A phenylalanine sits on the surface of our target, with two aspartates just before it in the chain and a glutamate just after: a greasy ring in acidic surroundings. The target is the DNA protection during starvation protein, and against it we have a 90-residue minibinder. Every structure and verdict here reflects how a computer model sees the interface, and none comes from an experiment.

Here is the target: MDCKKLNEYLSNLAVLNAKLHNLHWNVKGIHFMEIHQFTETLYNDFFEKYDEVAELLKMRGEKPLVKLSDYVQNASIKELDENDFSSDEVIKIIQEDLNTMKNLATDIRNTADKADDFEVVSMFEGHISGYSKNLWFIKSMLA

And here is the starting binder: GARALASLLLRDREKARAFFRSAFRLLRQRKERAKKAGGRRNRRLARAIFQLLWTLGAAFRAYKKGDTPSFRRNLVSVLEDPVYQALVRQ

Folding the sequences together gives this model.
Amino acid sequence: MDCKKLNEYLSNLAVLNAKLHNLHWNVKGIHFMEIHQFTETLYNDFFEKYDEVAELLKMRGEKPLVKLSDYVQNASIKELDENDFSSDEVIKIIQEDLNTMKNLATDIRNTADKADDFEVVSMFEGHISGYSKNLWFIKSMLA
Amino acid sequence: GARALASLLLRDREKARAFFRSAFRLLRQRKERAKKAGGRRNRRLARAIFQLLWTLGAAFRAYKKGDTPSFRRNLVSVLEDPVYQALVRQ
């Protein structure tokens, strides 16, 4: 089990929770209600994954990162400054971040599969499926 | 029976691999379906499946470590759980 990569993924989930709240509050325009609801669905999903991944590490006798400063330091997802965002900007930001998360989840899943770590494989296959579905929604919104 | 399956999986590594691969996938998939469907009944189902995943995980880790008593206890608990039995029948 690649604990460094799991802690990067965990850190991304924590950063995304805050980032999606920023987008949730600060989106502007005619599509406000749709984007406000979409970002809420996403940050609730990420929060659940955050707990799930941290508990996996604990069950394996490992130490999940727990400090906000460590999350920012170890995340590959970039925070956003305070701003007003159009609906298009929010969706493009989310698209980029979901691709980052899907790619990292796929790498974790593939490494676990080589080790017959079916507990990790099944968890991350579920994450990948969710990212793929949300990316399809976003592609359709941007069409 | 549940005990017979646990003993079989201890004897047959390939059957153990197949069992764990399919069991984890089934439970994760059904948990996601319950979450998407929403409502109080489905949230309760998702919570029950989460507990099954936790216990199955304990059985899997015990299996990998060679901790036979823990493996048997946790696997039997999953296999005898009515929620698990209902999900496998579907």

That ring is the target's F118, and the binder faces it with its second and third helices. Mutations are always in the binder, and each trial is made from, and compared with, the best version so far, which we call the working design.

Trial 1 is F60->N, in helix 3, where the phenylalanine rests against the target's D117 and F118. The calculation strongly favors it, and it becomes the working design. N60 still touches target F118 and now hydrogen bonds to the backbone of target D116, F118 and E119. A short amide probably suits this spot, where a loop runs into a helix and leaves backbone groups available.

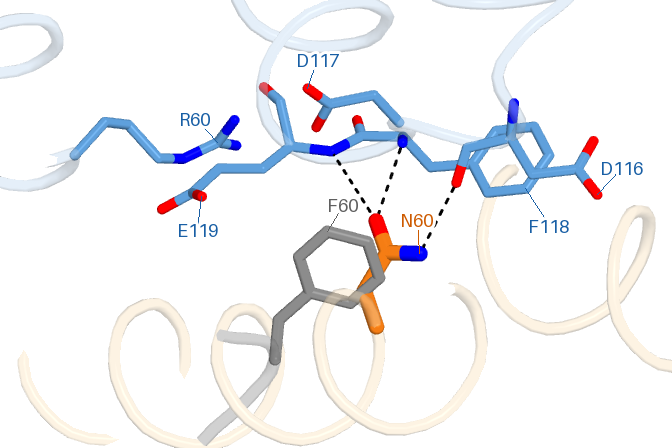
F60->N beside target D116, D117, F118 and E119, with the old side chain gray, the new one orange and target residues blue. In every panel, a dashed line is a polar contact in that particular model; the text goes by what most predictions agree on, which may be fewer bonds.

Trial 2, N60->I, replaces that backbone-bonding amide with a branched hydrocarbon. It is heavily disfavored. The model cannot place this binder with confidence, so we have no contacts to read, but an isoleucine side chain cannot make the asparagine's hydrogen bonds.

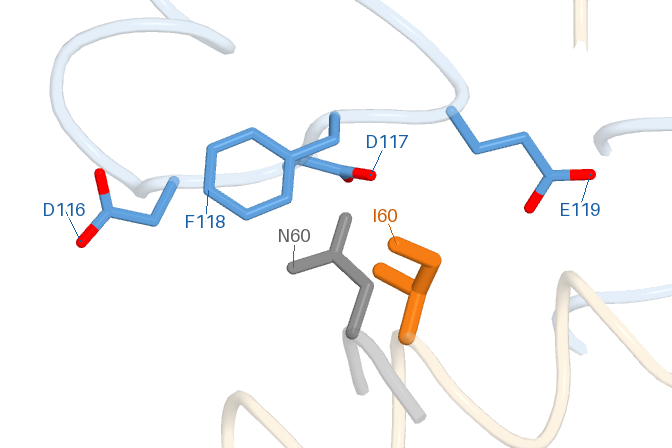
N60->I near target residues D116 through E119.

Trial 3 takes us to helix 2 with R28->W. The arginine lies against target S122 and M123, hydrogen bonding to that serine and the target's E119 backbone. The calculation disfavors the swap. Tryptophan reaches target E52, M59 and M123, while the binder's R17 and R21 lose their salt bridges, suggesting that the large ring disturbs the seating of the helix.

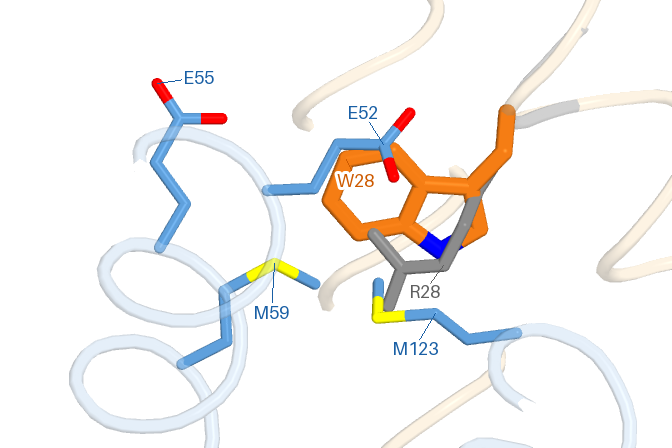
R28->W with target E52, M59 and M123, the old binder overlaid on the new pose.

Trial 4 is R17->L + R21->Y + R61->W. The first two arginines touch target F118 and pair with nearby aspartates; the third, in helix 3, pairs with target E119. This combination is strongly disfavored. L17 stays on target F118, Y21 moves to target S122 and E125, and W61 finds no steady partner. Lost salt bridges or added bulk could be responsible, and we cannot separate them.

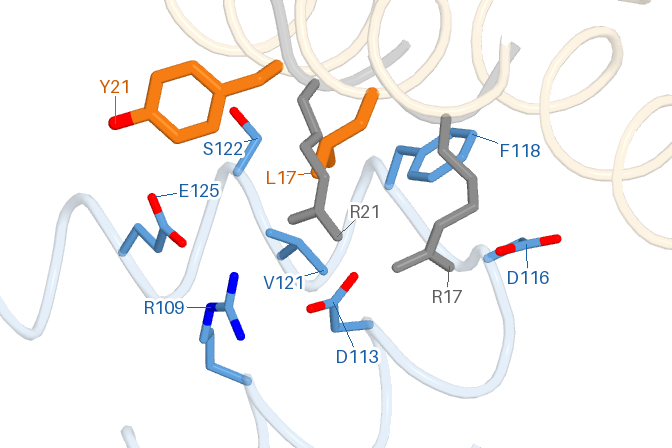
R21->Y and R17->L among target D113, D116, F118, S122 and E125.

In trial 5, F24->P + R28->A + N60->E, we replace a ring lying on target F118, E119 and S122, the arginine at target S122 and M123, and the backbone-bonding asparagine. The calculation disfavors this by a wide margin. The binder shifts, P24 only grazes the target, and A28 keeps just target S122. E60 still bonds to backbone but sits near the like charge of target D117. That repulsion and a proline within a helix are both plausible costs.

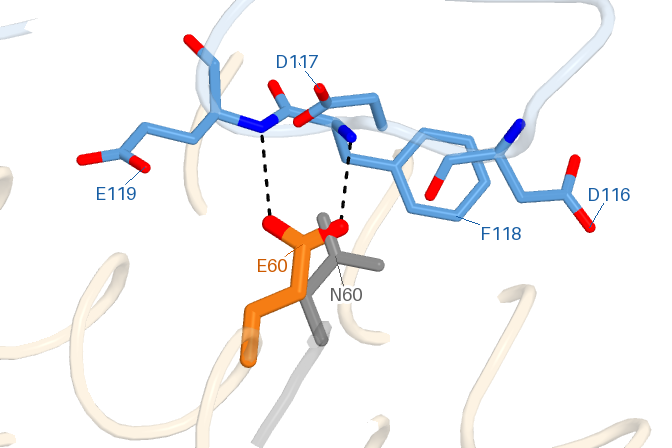
N60->E alongside target D116, D117, F118 and E119.

Trial 6 is R28->F + L53->I + R61->L. R28 sits on target S122 and M123, L53 in helix 3 has no steady contact, and R61 pairs with target E119 while lying against the target's positive R60. The set is favored, and we carry all three forward. F28 covers target E119, S122 and M123, I53 reaches target E119, and L61 leans on target R60. Added packing and less repulsion may both help, though no single mutation can claim the gain.

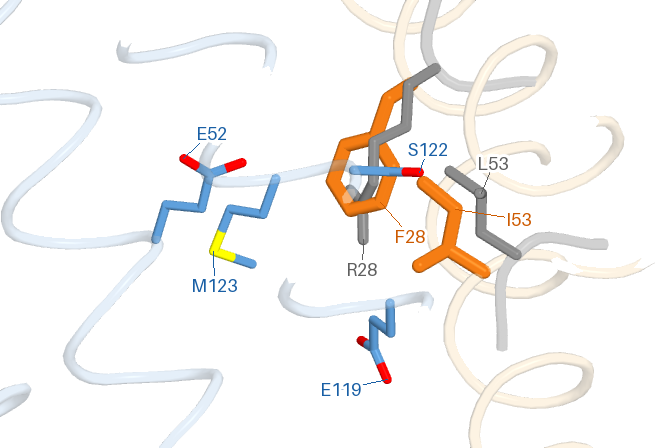
R28->F and L53->I facing target E119, S122 and M123.

Trial 7 brings R17->H + R21->M + F50->Y. The arginines touch target F118 and pair with target D116 and D113 respectively, while F50, in helix 3, brushes target E55 and M59. The calculation has no real preference, so the working design stays. H17 and M21 both keep contact with target F118, and Y50 hydrogen bonds to target E55. Either those salt bridges are dispensable or the new contacts offset their loss.

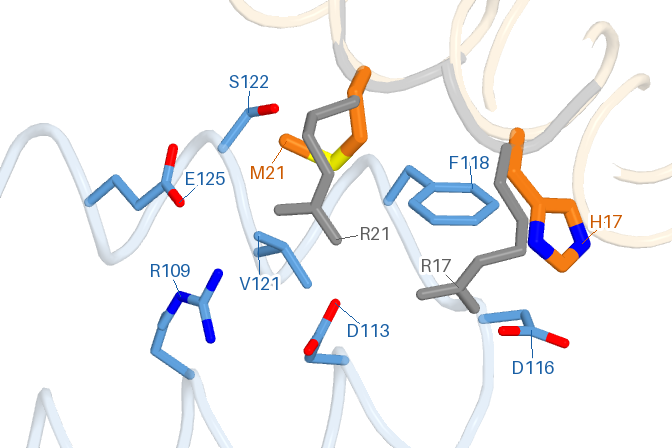
R21->M and R17->H with target D113, D116, F118 and V121.

Trial 8, L61->W, enlarges the leucine that leans on the target's R60. It comes out strongly disfavored. As in trial 4, tryptophan here makes no steady contact with the target, so the larger ring probably cannot settle where leucine does.

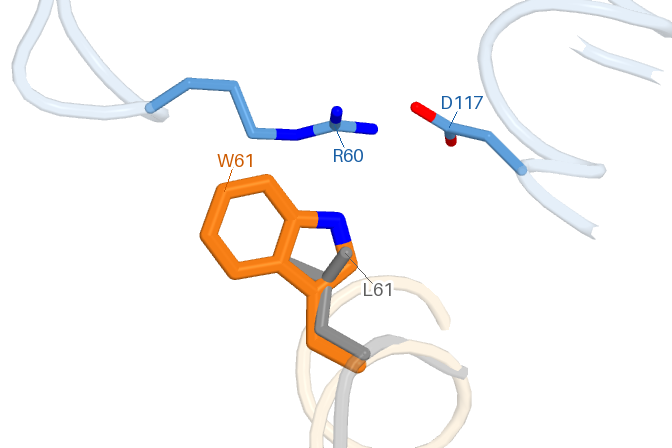
L61->W near target R60 and D117.

Trial 9 is F24->V, at the helix 2 ring covering target F118 and E119. The calculation heavily disfavors it. Valine touches the same residues, but the binder's R21, N60 and L61 each lose an interaction. The ring's size seems to help seat its neighbors, and valine is also less comfortable in a helix.

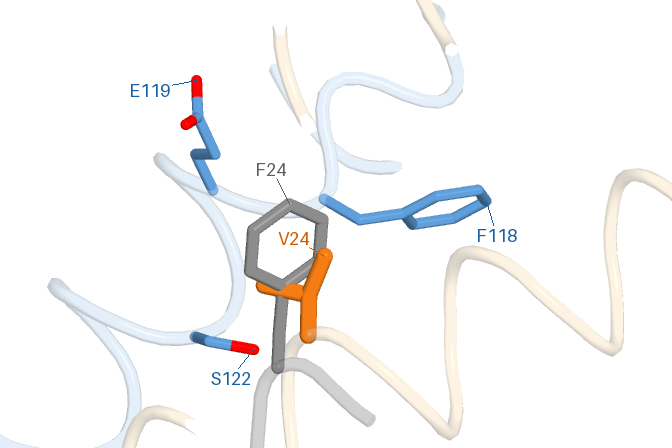
F24->V against target F118, E119 and S122.

Trial 10 combines R13->N + F28->M + N60->M. R13, in helix 2, pairs with target D116, F28 covers target E119, S122 and M123, and N60 bonds to the target backbone. The result is disfavored. N13 loses contact, M28 keeps the ring's partners, and M60 touches target D117 and F118 without hydrogen bonding. The earlier trials make position 60 the likeliest cause, though it is not isolated here.

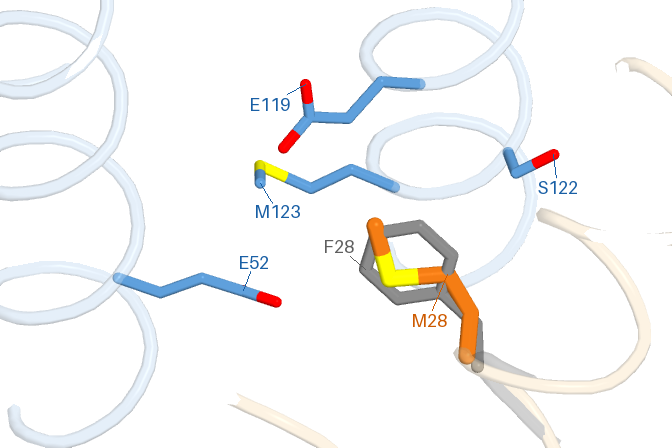
F28->M over target E119, S122 and M123.

Trial 11, R13->P, changes only the arginine paired with target D116. The calculation is indifferent, and we keep the working design. Proline makes no steady contact, so this salt bridge appears to contribute little.

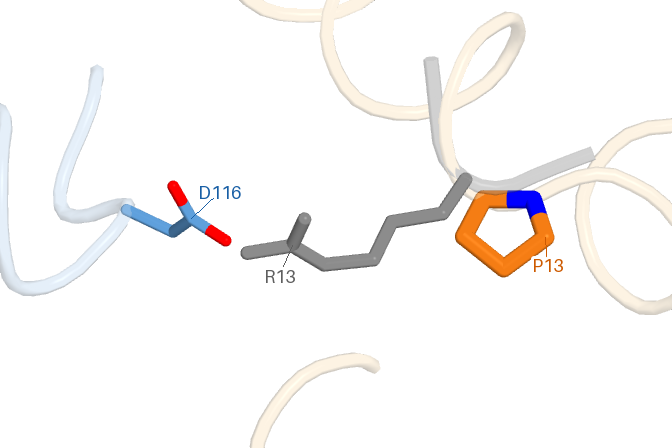
R13->P and target D116.

Trial 12 is R21->F. This arginine touches target F118 and pairs with target D113, close to the target's R109. The mutation is sharply disfavored. The ring lies against target F118, V121 and E125, and the salt bridge is gone. Yet methionine also gave up that bridge in trial 7, in a set that held level, so a rigid aromatic shape may matter more than the missing charge.

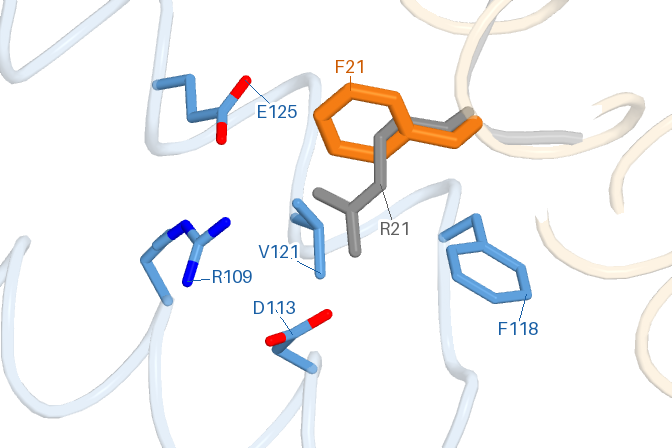
R21->F among target D113, F118, V121 and E125.

For trial 13 we have R17->W + F20->L + K64->L. R17 and F20, in helix 2, both touch target F118, with R17 also pairing with target D116. K64, in helix 3, rests on that aspartate and bonds to the backbone of target A115. The set is neither favored nor disfavored, and is left behind. W17 hydrogen bonds to target D116, and all three keep their packing partners, which may explain the tie.

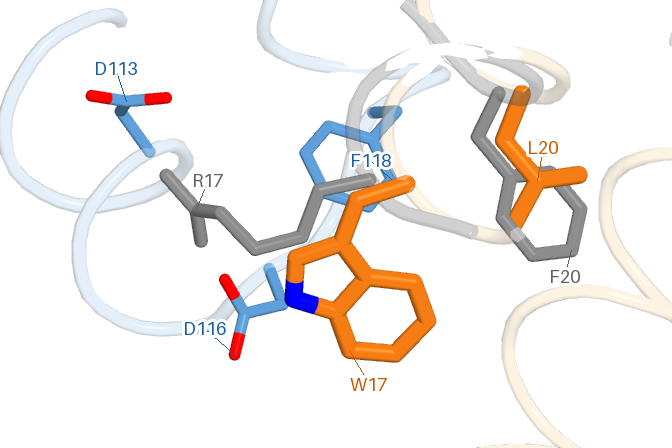
R17->W and F20->L around target D116 and F118.

Trial 14, K64->I, changes just the lysine at target A115 and D116. The calculation rates it about even, so the lysine stays. Isoleucine keeps the contact with target D116 but loses the backbone hydrogen bond, which therefore looks optional.

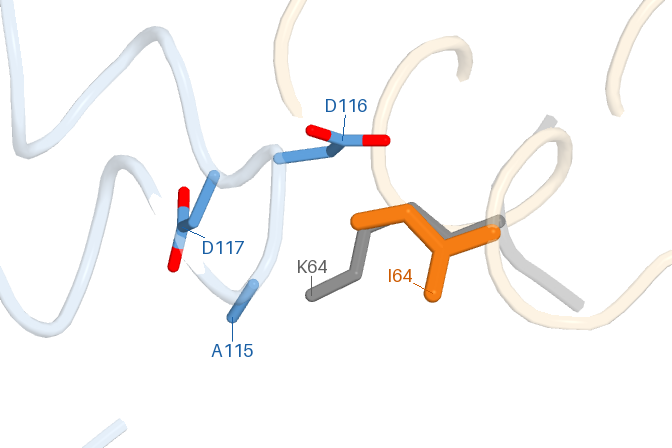
K64->I next to target A115, D116 and D117.

Trial 15 is K35->R, far along helix 2, where lysine pairs with target E48. The outcome is essentially unchanged, and we do not adopt it. Arginine forms the same salt bridge, so either positive side chain seems to serve.

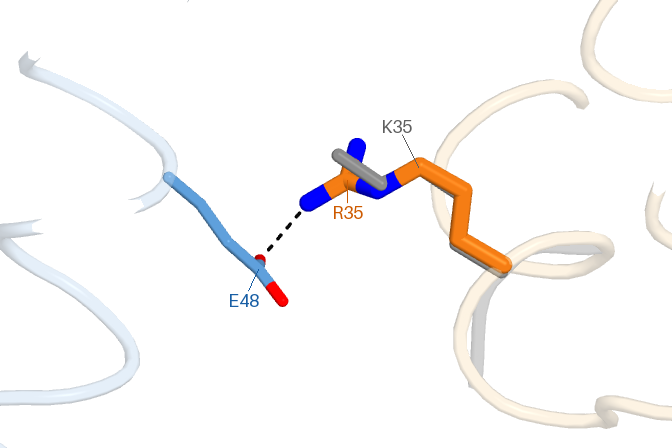
K35->R opposite target E48.

Trial 16 is R25->D + I53->H + G57->R. In helix 2, R25 pairs with target E125; in helix 3, I53 rests on target E119 and G57 just skims it. The calculation strongly disfavors the set. D25 hydrogen bonds to target S122, and H53 and R57 both engage target E119, but R57 also presses against the target's R60. Repulsion, crowding and lost salt bridges along helix 2 may outweigh the new bonds.

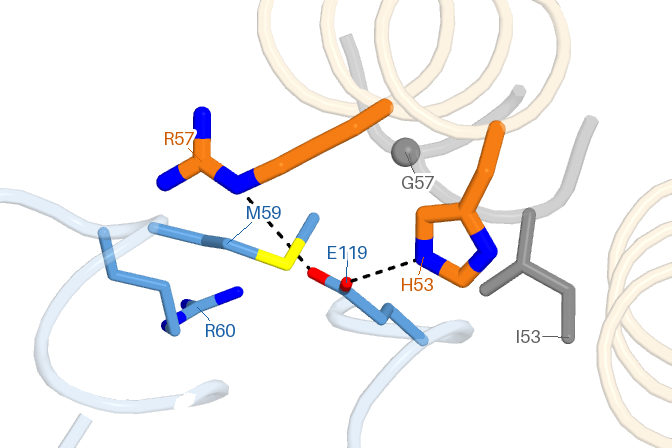
G57->R and I53->H with target M59, R60 and E119.

Trial 17, F28->Y + N60->Q + K64->L, alters the ring over target E119, S122 and M123, the backbone-bonding asparagine, and the lysine at target D116. It is disfavored by a large margin. Y28 keeps the same partners, L64 hardly reaches the target, and Q60 bonds to target D117 and the F118 backbone but misses the backbone of target D116. Since L64 was tolerated in trial 13, the longer amide or the added hydroxyl is the likelier cause.

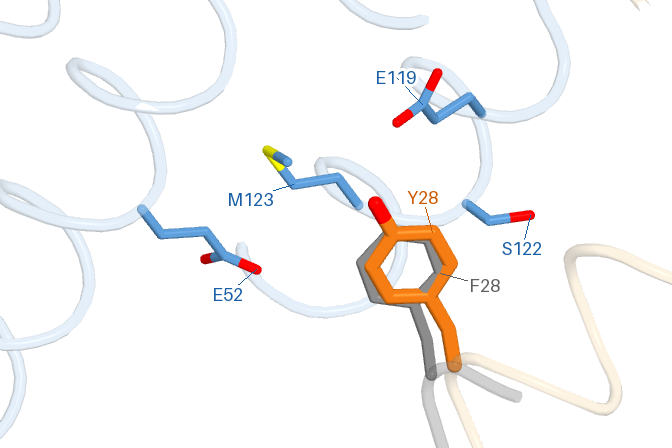
F28->Y above target E119, S122 and M123.

Trial 18 is I53->E, at the isoleucine resting on target E119. The calculation disfavors it severely. The new glutamate scarcely meets that residue, the binder's R17 switches from target D116 to D113, and its R21 loses a salt bridge. An acid probably makes a poor neighbor for this acidic patch.

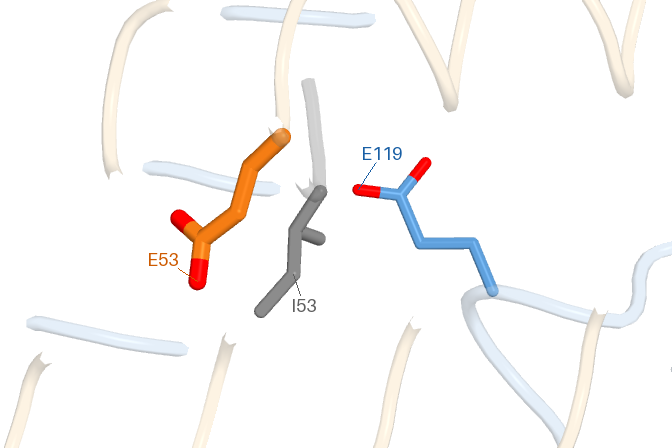
I53->E beside target E119.

Trial 19 is R13->V + F50->K + K64->F. R13 pairs with target D116, F50 lightly touches target E55 and M59, and K64 contacts target A115 and D116. The calculation favors the set, which becomes the working design. V13 has no steady contact, K50 forms a salt bridge with target E55, and F64 lies against target D116 and F118. The new charge pair and the added ring are both plausible contributors, but neither is tested alone.

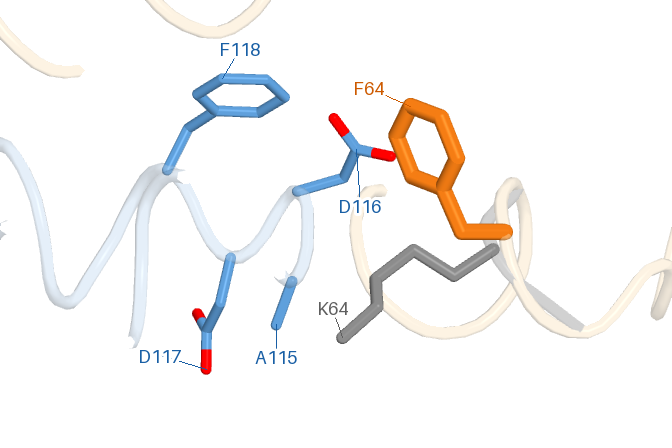
K64->F with target A115, D116, D117 and F118.

That gives us the best design of the series, strongly favored over the start and with a confidently predicted interface. It carries R13->V + R28->F + F50->K + L53->I + F60->N + R61->L + K64->F.

Here is its sequence: GARALASLLLRDVEKARAFFRSAFRLLFQRKERAKKAGGRRNRRLARAIKQLIWTLGAANLAYFKGDTPSFRRNLVSVLEDPVYQALVRQ

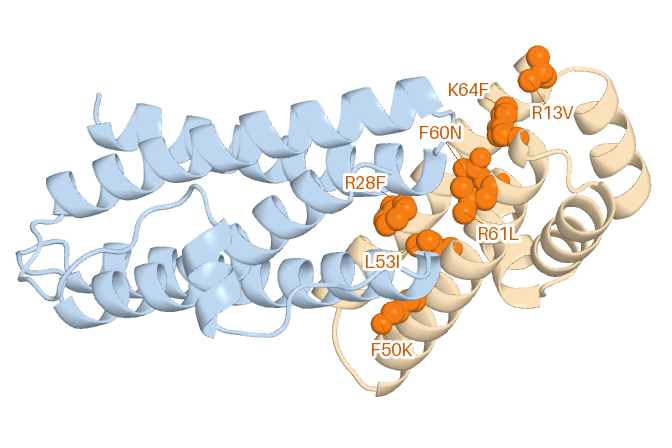
The whole final complex, with the target pale blue, the binder pale orange and side chains that differ from the start as orange spheres.

So what does this target want? The predictions favor surrounding its F118, here with binder positions 17, 20, 21, 24, 60 and 64. The clearest preferences are an asparagine at 60, whose short amide meets the target backbone, and a full phenylalanine ring at 24. Position 21 appears to suit a long, flexible side chain, while 17, 20 and 64 accept more variety and 13 seems to matter little.

Beside that core, the favored designs put nonpolar side chains on the target's helices: the binder's F28, I53 and L61, which arrive together. At the rim, binder lysines 31, 35 and 50 meet the target's E52, E48 and E55.

As for what to avoid, the calculation disfavors tryptophan at binder positions 28 and 61, phenylalanine at 21, valine at 24, a greasy side chain at 60 and an acid at 53. For better predicted binding, cover the target's exposed ring, answer its backbone with a short polar group, and offer positive charge to its acidic rim.